The target is a TonB-dependent receptor domain-containing protein from the Telluria group.

Target sequence: MSAEWYYTKQSMVSLGLYYKDLKGYAGQVTLTEASTTATTPLGGKYYNAAVAAGDPGLPYNVSTIVNQNKSSLKGAEVNWRHMFDNGFGFQANYTYVKSDLTYNNAGMGPQFALIGLSNSANLVGIYEDKNLSVRLAYNWRGEFLSTVAENNRANPGYVEPYGQVDLSIGYDVNQNLSLSLEAINLTDAHQRQHGRTAMQVLSVTTGGPRYMLGARYKF

Starting minibinder: SHHYYNLPLRVVFDLGGTEHTVGIEATSDPDLSNDEEVEKLRREASAQVRRLVAEQGLSDDDLAKRLKFLKAFMKLVKAFVDFLNQ

Co-folded model of the target and the binder:
């Protein structure tokens, strides 16, 4: 369901609501198996060579994918675009998402949850006139669950909130010459992943800022 | 470990309504503060321009104009890189 309101020819606000039933989404579990063959919860089979050789003290850990029962997603999206008469404008949106599955962070056993759910926001500042085009964008997303506990000793994994600033500039110097600049991740934002607690840092990564400089010349 | 960010550089020529790209696409992270690396990149880009002008059947005057523009653009690139590294 959605509603839109154009309060000028170039400006609008919208609200969208959604609800989605999910069936058979995949979850991950880890099994410890001490027999020469075993059947996973999904009916797959594997061979434990240590047990076959008569060494029951070397069980295998088996990670497998299982289907969960039904779950649901619900959420809302707000969009707002406003264009001023002076060449400035902006566009913003926010997406809210909620699942009926609750992941118990303190839980040590297998659990099922929807992976990758987070709220998000996007903001774009715009300026345009006959010779200049500038866009400054901020793209943000909240924390999300990246992995559930995959074995007897694994922590859950969370990707921390992340916001990235991008810039785009186009400039017509004259009738023959145009210049352009793009900067991606201008603020050198880092993506962080942690385990069960924020102090259990699993990764910190960045590609760094990336710049593209271009020129177009008509001879 | 920390990755060097790669600064892809692209010059687009509009030749008779058809766009042609002359680019510096290094598979390594060039050190644009190093004069020898800048000169190497300029020679490579100049070679691309020469091939392009020859393929389009353009004059020696057209070649000279485009090489002059490429040289000016490379100066702008170096100034931008110096600004980023301050």

All structures and binding effects here are model predictions, not experimental findings.

## Mutant 1: F69->Y

Binder F69, in helix 2, rests against target L177, A215, Y217 and F219. F69->Y is predicted to leave binding about unchanged. The tyrosine hydrogen-bonds to the backbone of target Y217 and still touches Y217 and F219, but gives up L177 and A215. The polar gain may offset the lost hydrophobic contact. The starting design remains the incumbent.

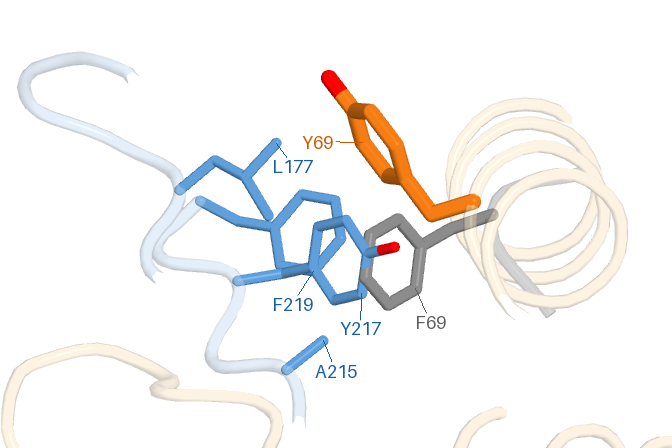
F69->Y beside target L177, A215, Y217 and F219, with the old side chain gray, the new one orange and target residues blue. Here and below, any dashes link polar atoms that lie close in one sampled model; the discussion ignores those that don't recur across predictions.

## Mutant 2: K65->P

Binder K65, also in helix 2, lies against target F219. Introduced into the incumbent, K65->P produces no real change in predicted binding. Proline touches F219 too, which suggests that this contact needs only some hydrocarbon and not the lysine's charge. The mutation is not kept.

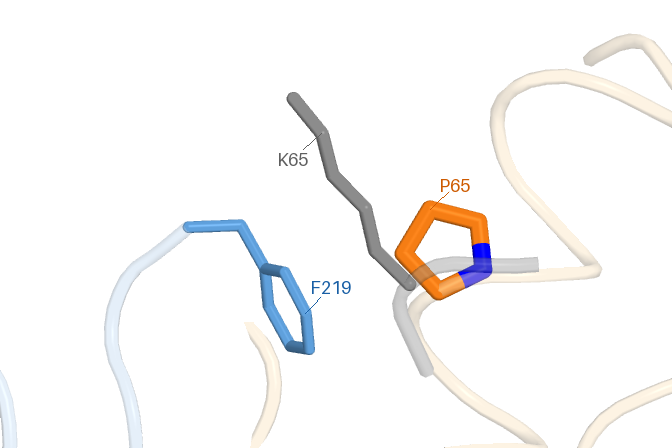
K65->P with target F219.

## Mutant 3: R66->M

Binder R66, the next residue in the helix, also contacts target F219. The prediction for R66->M is probably no real difference in affinity. Methionine keeps the contact, plausibly standing in for arginine's aliphatic stem. Binder P8 and D14 gain backbone hydrogen bonds to the target, while binder F69 loses touch with target F219 and binder E19 fits less closely against target R216. The incumbent stays.

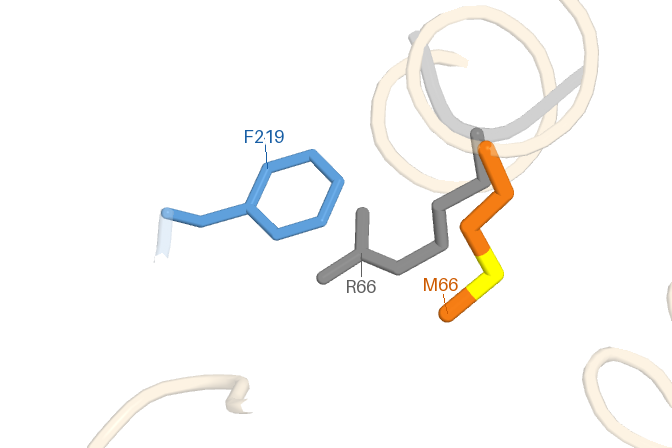
R66->M with target F219.

## Mutant 4: R66->H

This mutant puts histidine in place of the same binder arginine beside target F219. R66->H is expected to weaken the complex. The model cannot place the mutant reliably, so there are no contacts to explain the loss. Since methionine is tolerated, the position may prefer a long, flexible side chain to a short, stiff ring. R66 is retained.

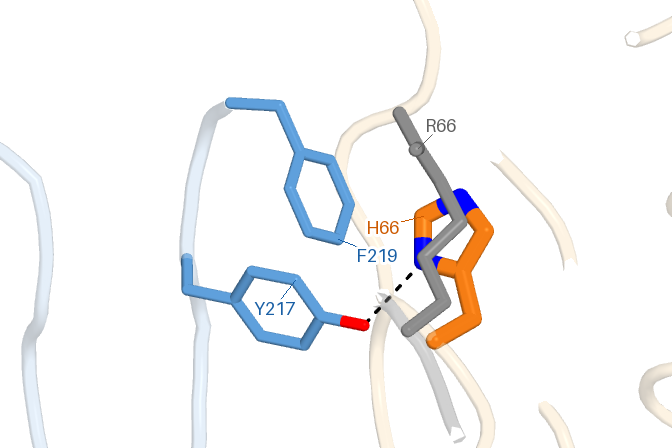
R66->H with target Y217 and F219.

## Mutant 5: N6->T

Binder N6, early in strand 1, only grazes target R210. N6->T greatly strengthens predicted binding. T6 forms backbone hydrogen bonds with target P209 and Y211. Binder P8 and D14 add backbone bonds to target L213 and F219 respectively, although binder F69 loses its contact with F219.

Because the new bonds belong to the main chain, the side chain probably acts indirectly. Threonine is small and polar and favors an extended backbone more than asparagine does, which could help strand 1 pair with the target's last strand. This mutant becomes the incumbent.

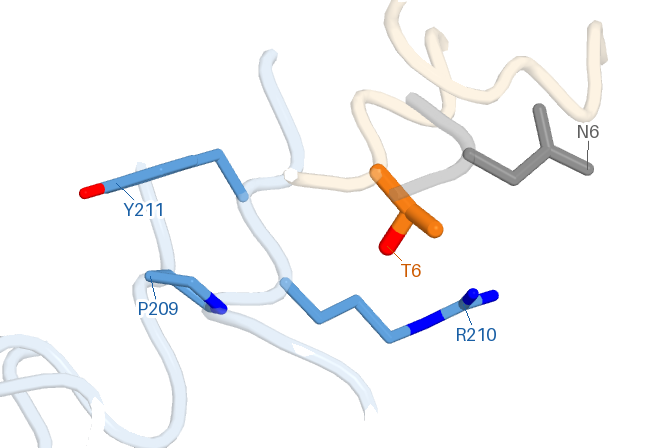
N6->T with target P209, R210 and Y211.

## Mutant 6: D14->E

Binder D14, at the other end of strand 1, makes backbone hydrogen bonds with target Y217 and F219 and lies against K218. In the incumbent, D14->E produces no net change in modelled binding. Glutamate preserves all these contacts and the negative charge, so its extra length seems to matter little. D14 stays.

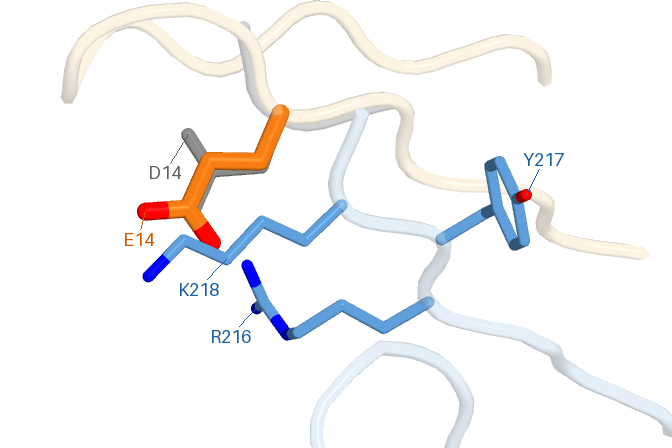
D14->E with target R216, Y217 and K218.

## Mutant 7: L7->Y

Binder L7, in strand 1, nestles against target Y211 and L213. For L7->Y, the model points to a probable loss in affinity. Tyrosine merely brushes Y211 and no longer reaches L213, and binder T6 loses its bond to target P209. The larger ring likely fits this hydrophobic patch poorly and loosens the start of the strand. The mutation is dropped.

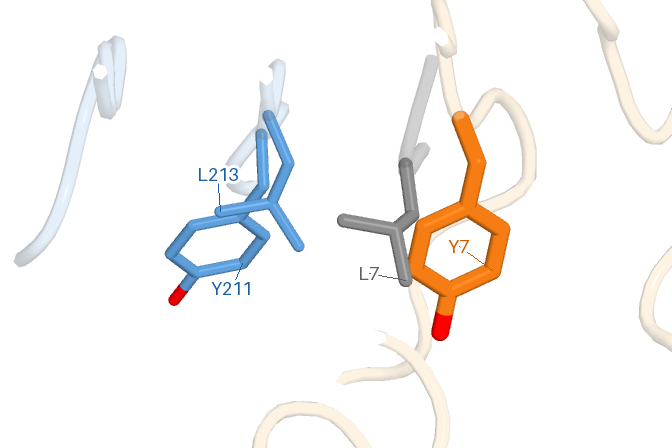
L7->Y with target Y211 and L213.

## Mutant 8: L9->Q

Binder L9, in strand 1, makes only glancing contact with target L213. L9->Q is expected to weaken the complex. Glutamine has no consistent partner on the target. Binder Y5 and T6 lose their contacts with target P209, and binder L7 leaves target Y211. Leucine may support the strand from within the binder, a job for which a polar amide is ill suited. L9 is retained.

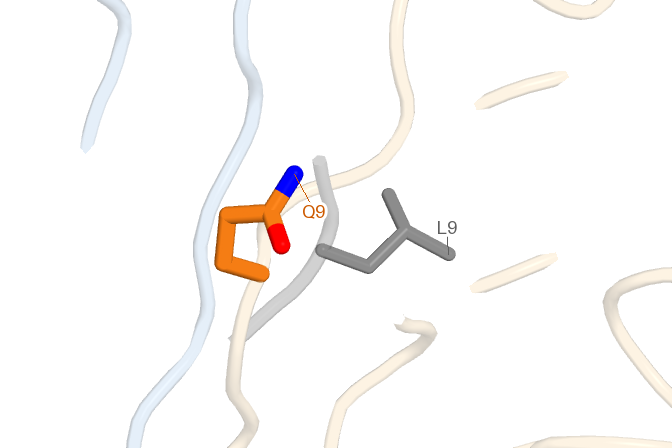
L9->Q, with the old binder overlaid on the new pose and no target residue near enough to draw.

## Mutant 9: T6->Q

Binder T6 pairs through its backbone with target P209 and Y211. T6->Q weakens predicted binding. Glutamine keeps the Y211 bond but not the one to P209, and binder Y4 and P8 lose nearby contacts. A longer, more flexible side chain may hold the strand's end less firmly, so polarity alone does not seem sufficient. The incumbent stands.

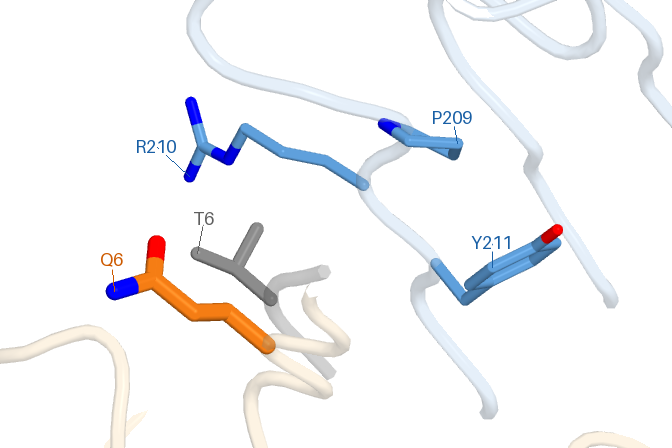
T6->Q with target P209, R210 and Y211.

## Mutant 10: R10->E

Binder R10, midway along strand 1, forms backbone hydrogen bonds with target L213 and A215. Introduced into the incumbent, R10->E produces a large loss in predicted binding. Glutamate keeps those bonds and adds contact with target M212, while binder Y4 and Y5 come away from target G207, P209 and Y211. The local contacts do not explain so large a drop, though the charge reversal may disturb the binder's own strand arrangement. R10 stays.

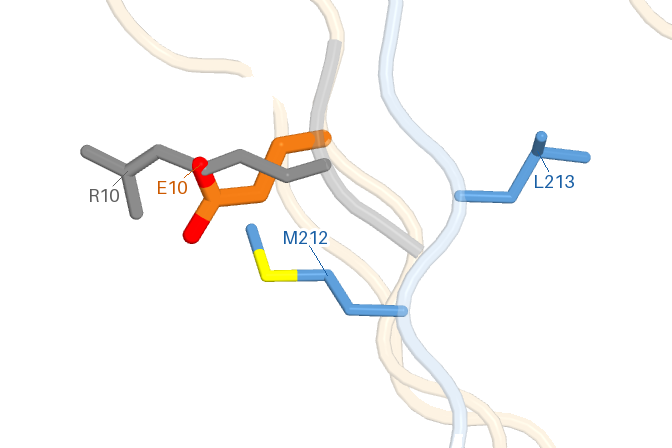
R10->E with target M212 and L213.

## Mutant 11: E25->W

Binder E25, in strand 2, forms a salt bridge with target R210. The computed outlook for E25->W is a likely fall in affinity. Tryptophan makes no lasting contact with the target, and binder Y4, Y5 and T6 lose contacts with the target's G207 to P209 loop. New salt bridges, from binder D29 to target R210 and binder D14 to target K218, do not make up for this. The original charge pair probably helps anchor this end of the interface, and E25 is kept.

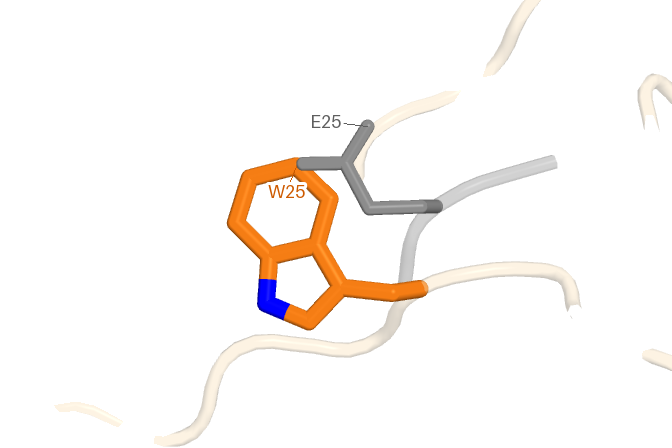
E25->W, with the old binder overlaid on the new pose and no target residue near enough to draw.

## Mutant 12: L9->K

This mutant places lysine at binder L9, which lightly touches target L213. L9->K is expected to weaken the complex. Lysine brushes L213 much as leucine does, but binder T6 loses its backbone bonds to target P209 and Y211. As with glutamine, the damage appears earlier in the strand, consistent with an indirect, supporting role for leucine. The mutation is discarded.

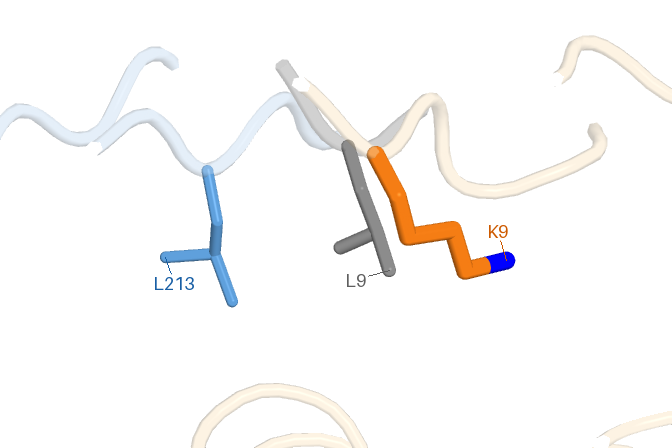
L9->K with target L213.

## Mutant 13: L9->F

Here phenylalanine replaces binder L9 and its faint contact with target L213. L9->F sharply weakens predicted binding. The ring finds no stable target contact, and binder Y4, Y5 and T6 lose contacts with target G207 and P209. Hydrophobicity alone is evidently not enough. With polar, charged and aromatic replacements all faring worse, leucine's size and shape probably matter too. L9 stays.

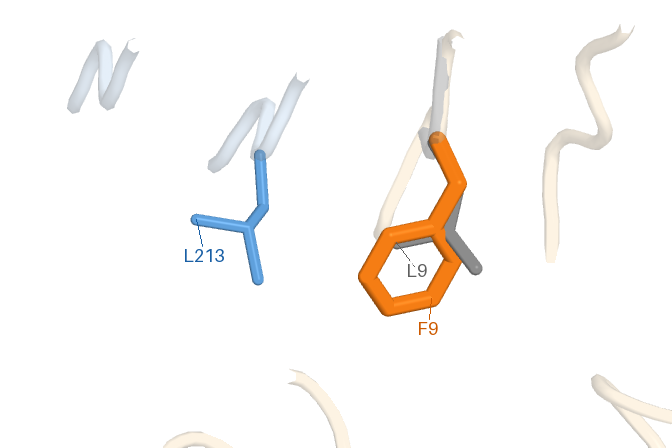
L9->F with target L213.

## Mutant 14: T6->I

Isoleucine now replaces binder T6, the backbone partner of target P209 and Y211. In the incumbent, T6->I produces a loss in modelled binding. The new residue only skims Y211 and makes neither hydrogen bond, while binder Y5 and L7 also lose contacts. Isoleucine is beta-branched like threonine, so strand preference cannot be the whole explanation. Threonine's smaller size or its hydroxyl likely contributes as well, and T6 is retained.

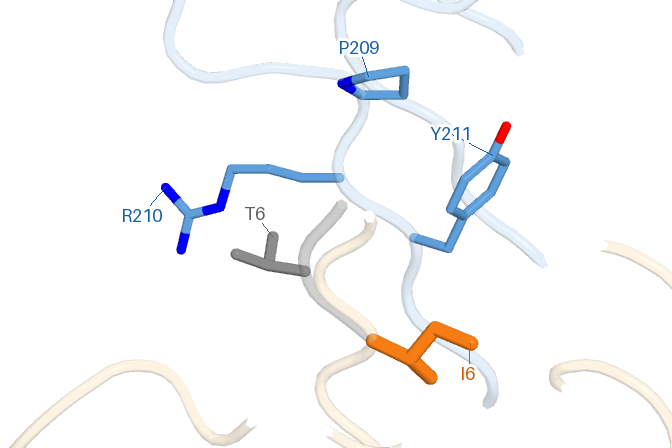
T6->I with target P209, R210 and Y211.

## Mutant 15: F73->E

Binder F73, in helix 2, lies across target L213, G214 and A215. The prediction for F73->E is a steep drop in affinity. The model finds no dependable bound arrangement, so the reason can only be inferred. The target's small glycine and alanine leave room for a broad ring, and glutamate would remove that cover while putting a charge against a nonpolar surface. The incumbent is unchanged.

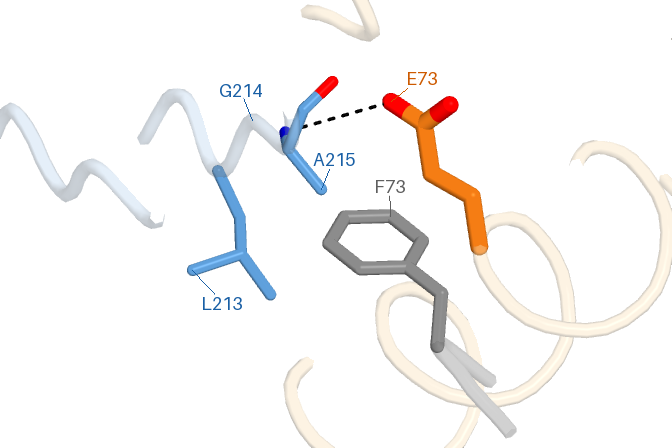
F73->E with target L213, G214 and A215.

## Mutant 16: P8->R

Binder P8, in strand 1, touches target R210, Y211 and M212 and makes a backbone hydrogen bond with L213. P8->R is expected to strengthen the complex. R8 keeps the M212 contact and the L213 bond and adds a backbone bond to Y211. Binder T6 now leans on target R210, while binder L7 loses contact with target L213.

Proline has no backbone NH to donate, so replacing it probably fills a gap in the strand pairing. No other replacement is tested here, so the benefit may not be specific to arginine. This mutant becomes the incumbent.

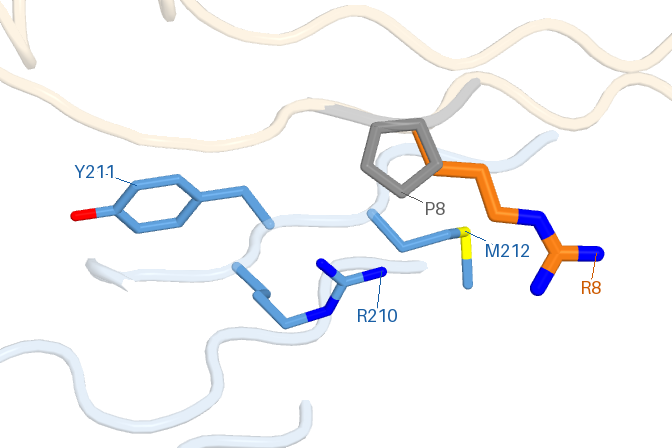
P8->R with target R210, Y211 and M212.

## The final design

The best design overall is N6->T/P8->R. Its interface is confidently modelled, and its predicted binding is far stronger than that of the starting design.

Final sequence: SHHYYTLRLRVVFDLGGTEHTVGIEATSDPDLSNDEEVEKLRREASAQVRRLVAEQGLSDDDLAKRLKFLKAFMKLVKAFVDFLNQ

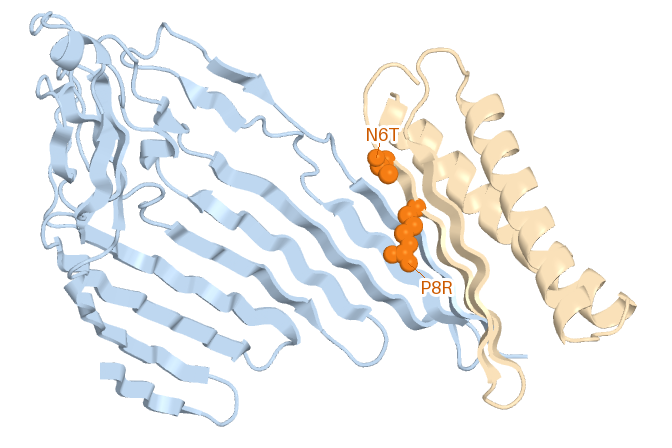
The whole final complex, with the target pale blue, the binder pale orange and the side chains that differ from the start as orange spheres.

## What this target wants

The predictions favor a binder strand that pairs continuously with target P209 to F219, here through the backbones of binder T6, R8, R10, V12 and D14. Threonine is the best residue tried at position 6, and position 8 appears to benefit from a free backbone NH. Leucine is preferred at 7 and 9, arginine is much better than glutamate at 10, and either acid serves at 14. The start of the strand looks sensitive, since most of the unfavorable mutants loosen the hold of binder Y4, Y5 or T6 on the target's G207 to P209 loop.

Beside the strand, the modelled interface relies on hydrophobic cover from helix 2. Binder F69, F73, L76, V77, F80 and L84 spread over target L177, L179, L181, Y211, L213, G214, A215 and Y217. Position 69 accepts phenylalanine or tyrosine, 65 accepts lysine or proline, and 66 accepts a long, flexible arginine or methionine. On strand 2, acidic binder E19 and E25 pair with target R216 and R210, though only E25 is tested.

The predictions argue most strongly against glutamate at binder positions 10 and 73 and phenylalanine at 9. They also disfavor asparagine, glutamine or isoleucine at 6, tyrosine at 7, proline at 8, glutamine or lysine at 9, tryptophan at 25 and histidine at 66.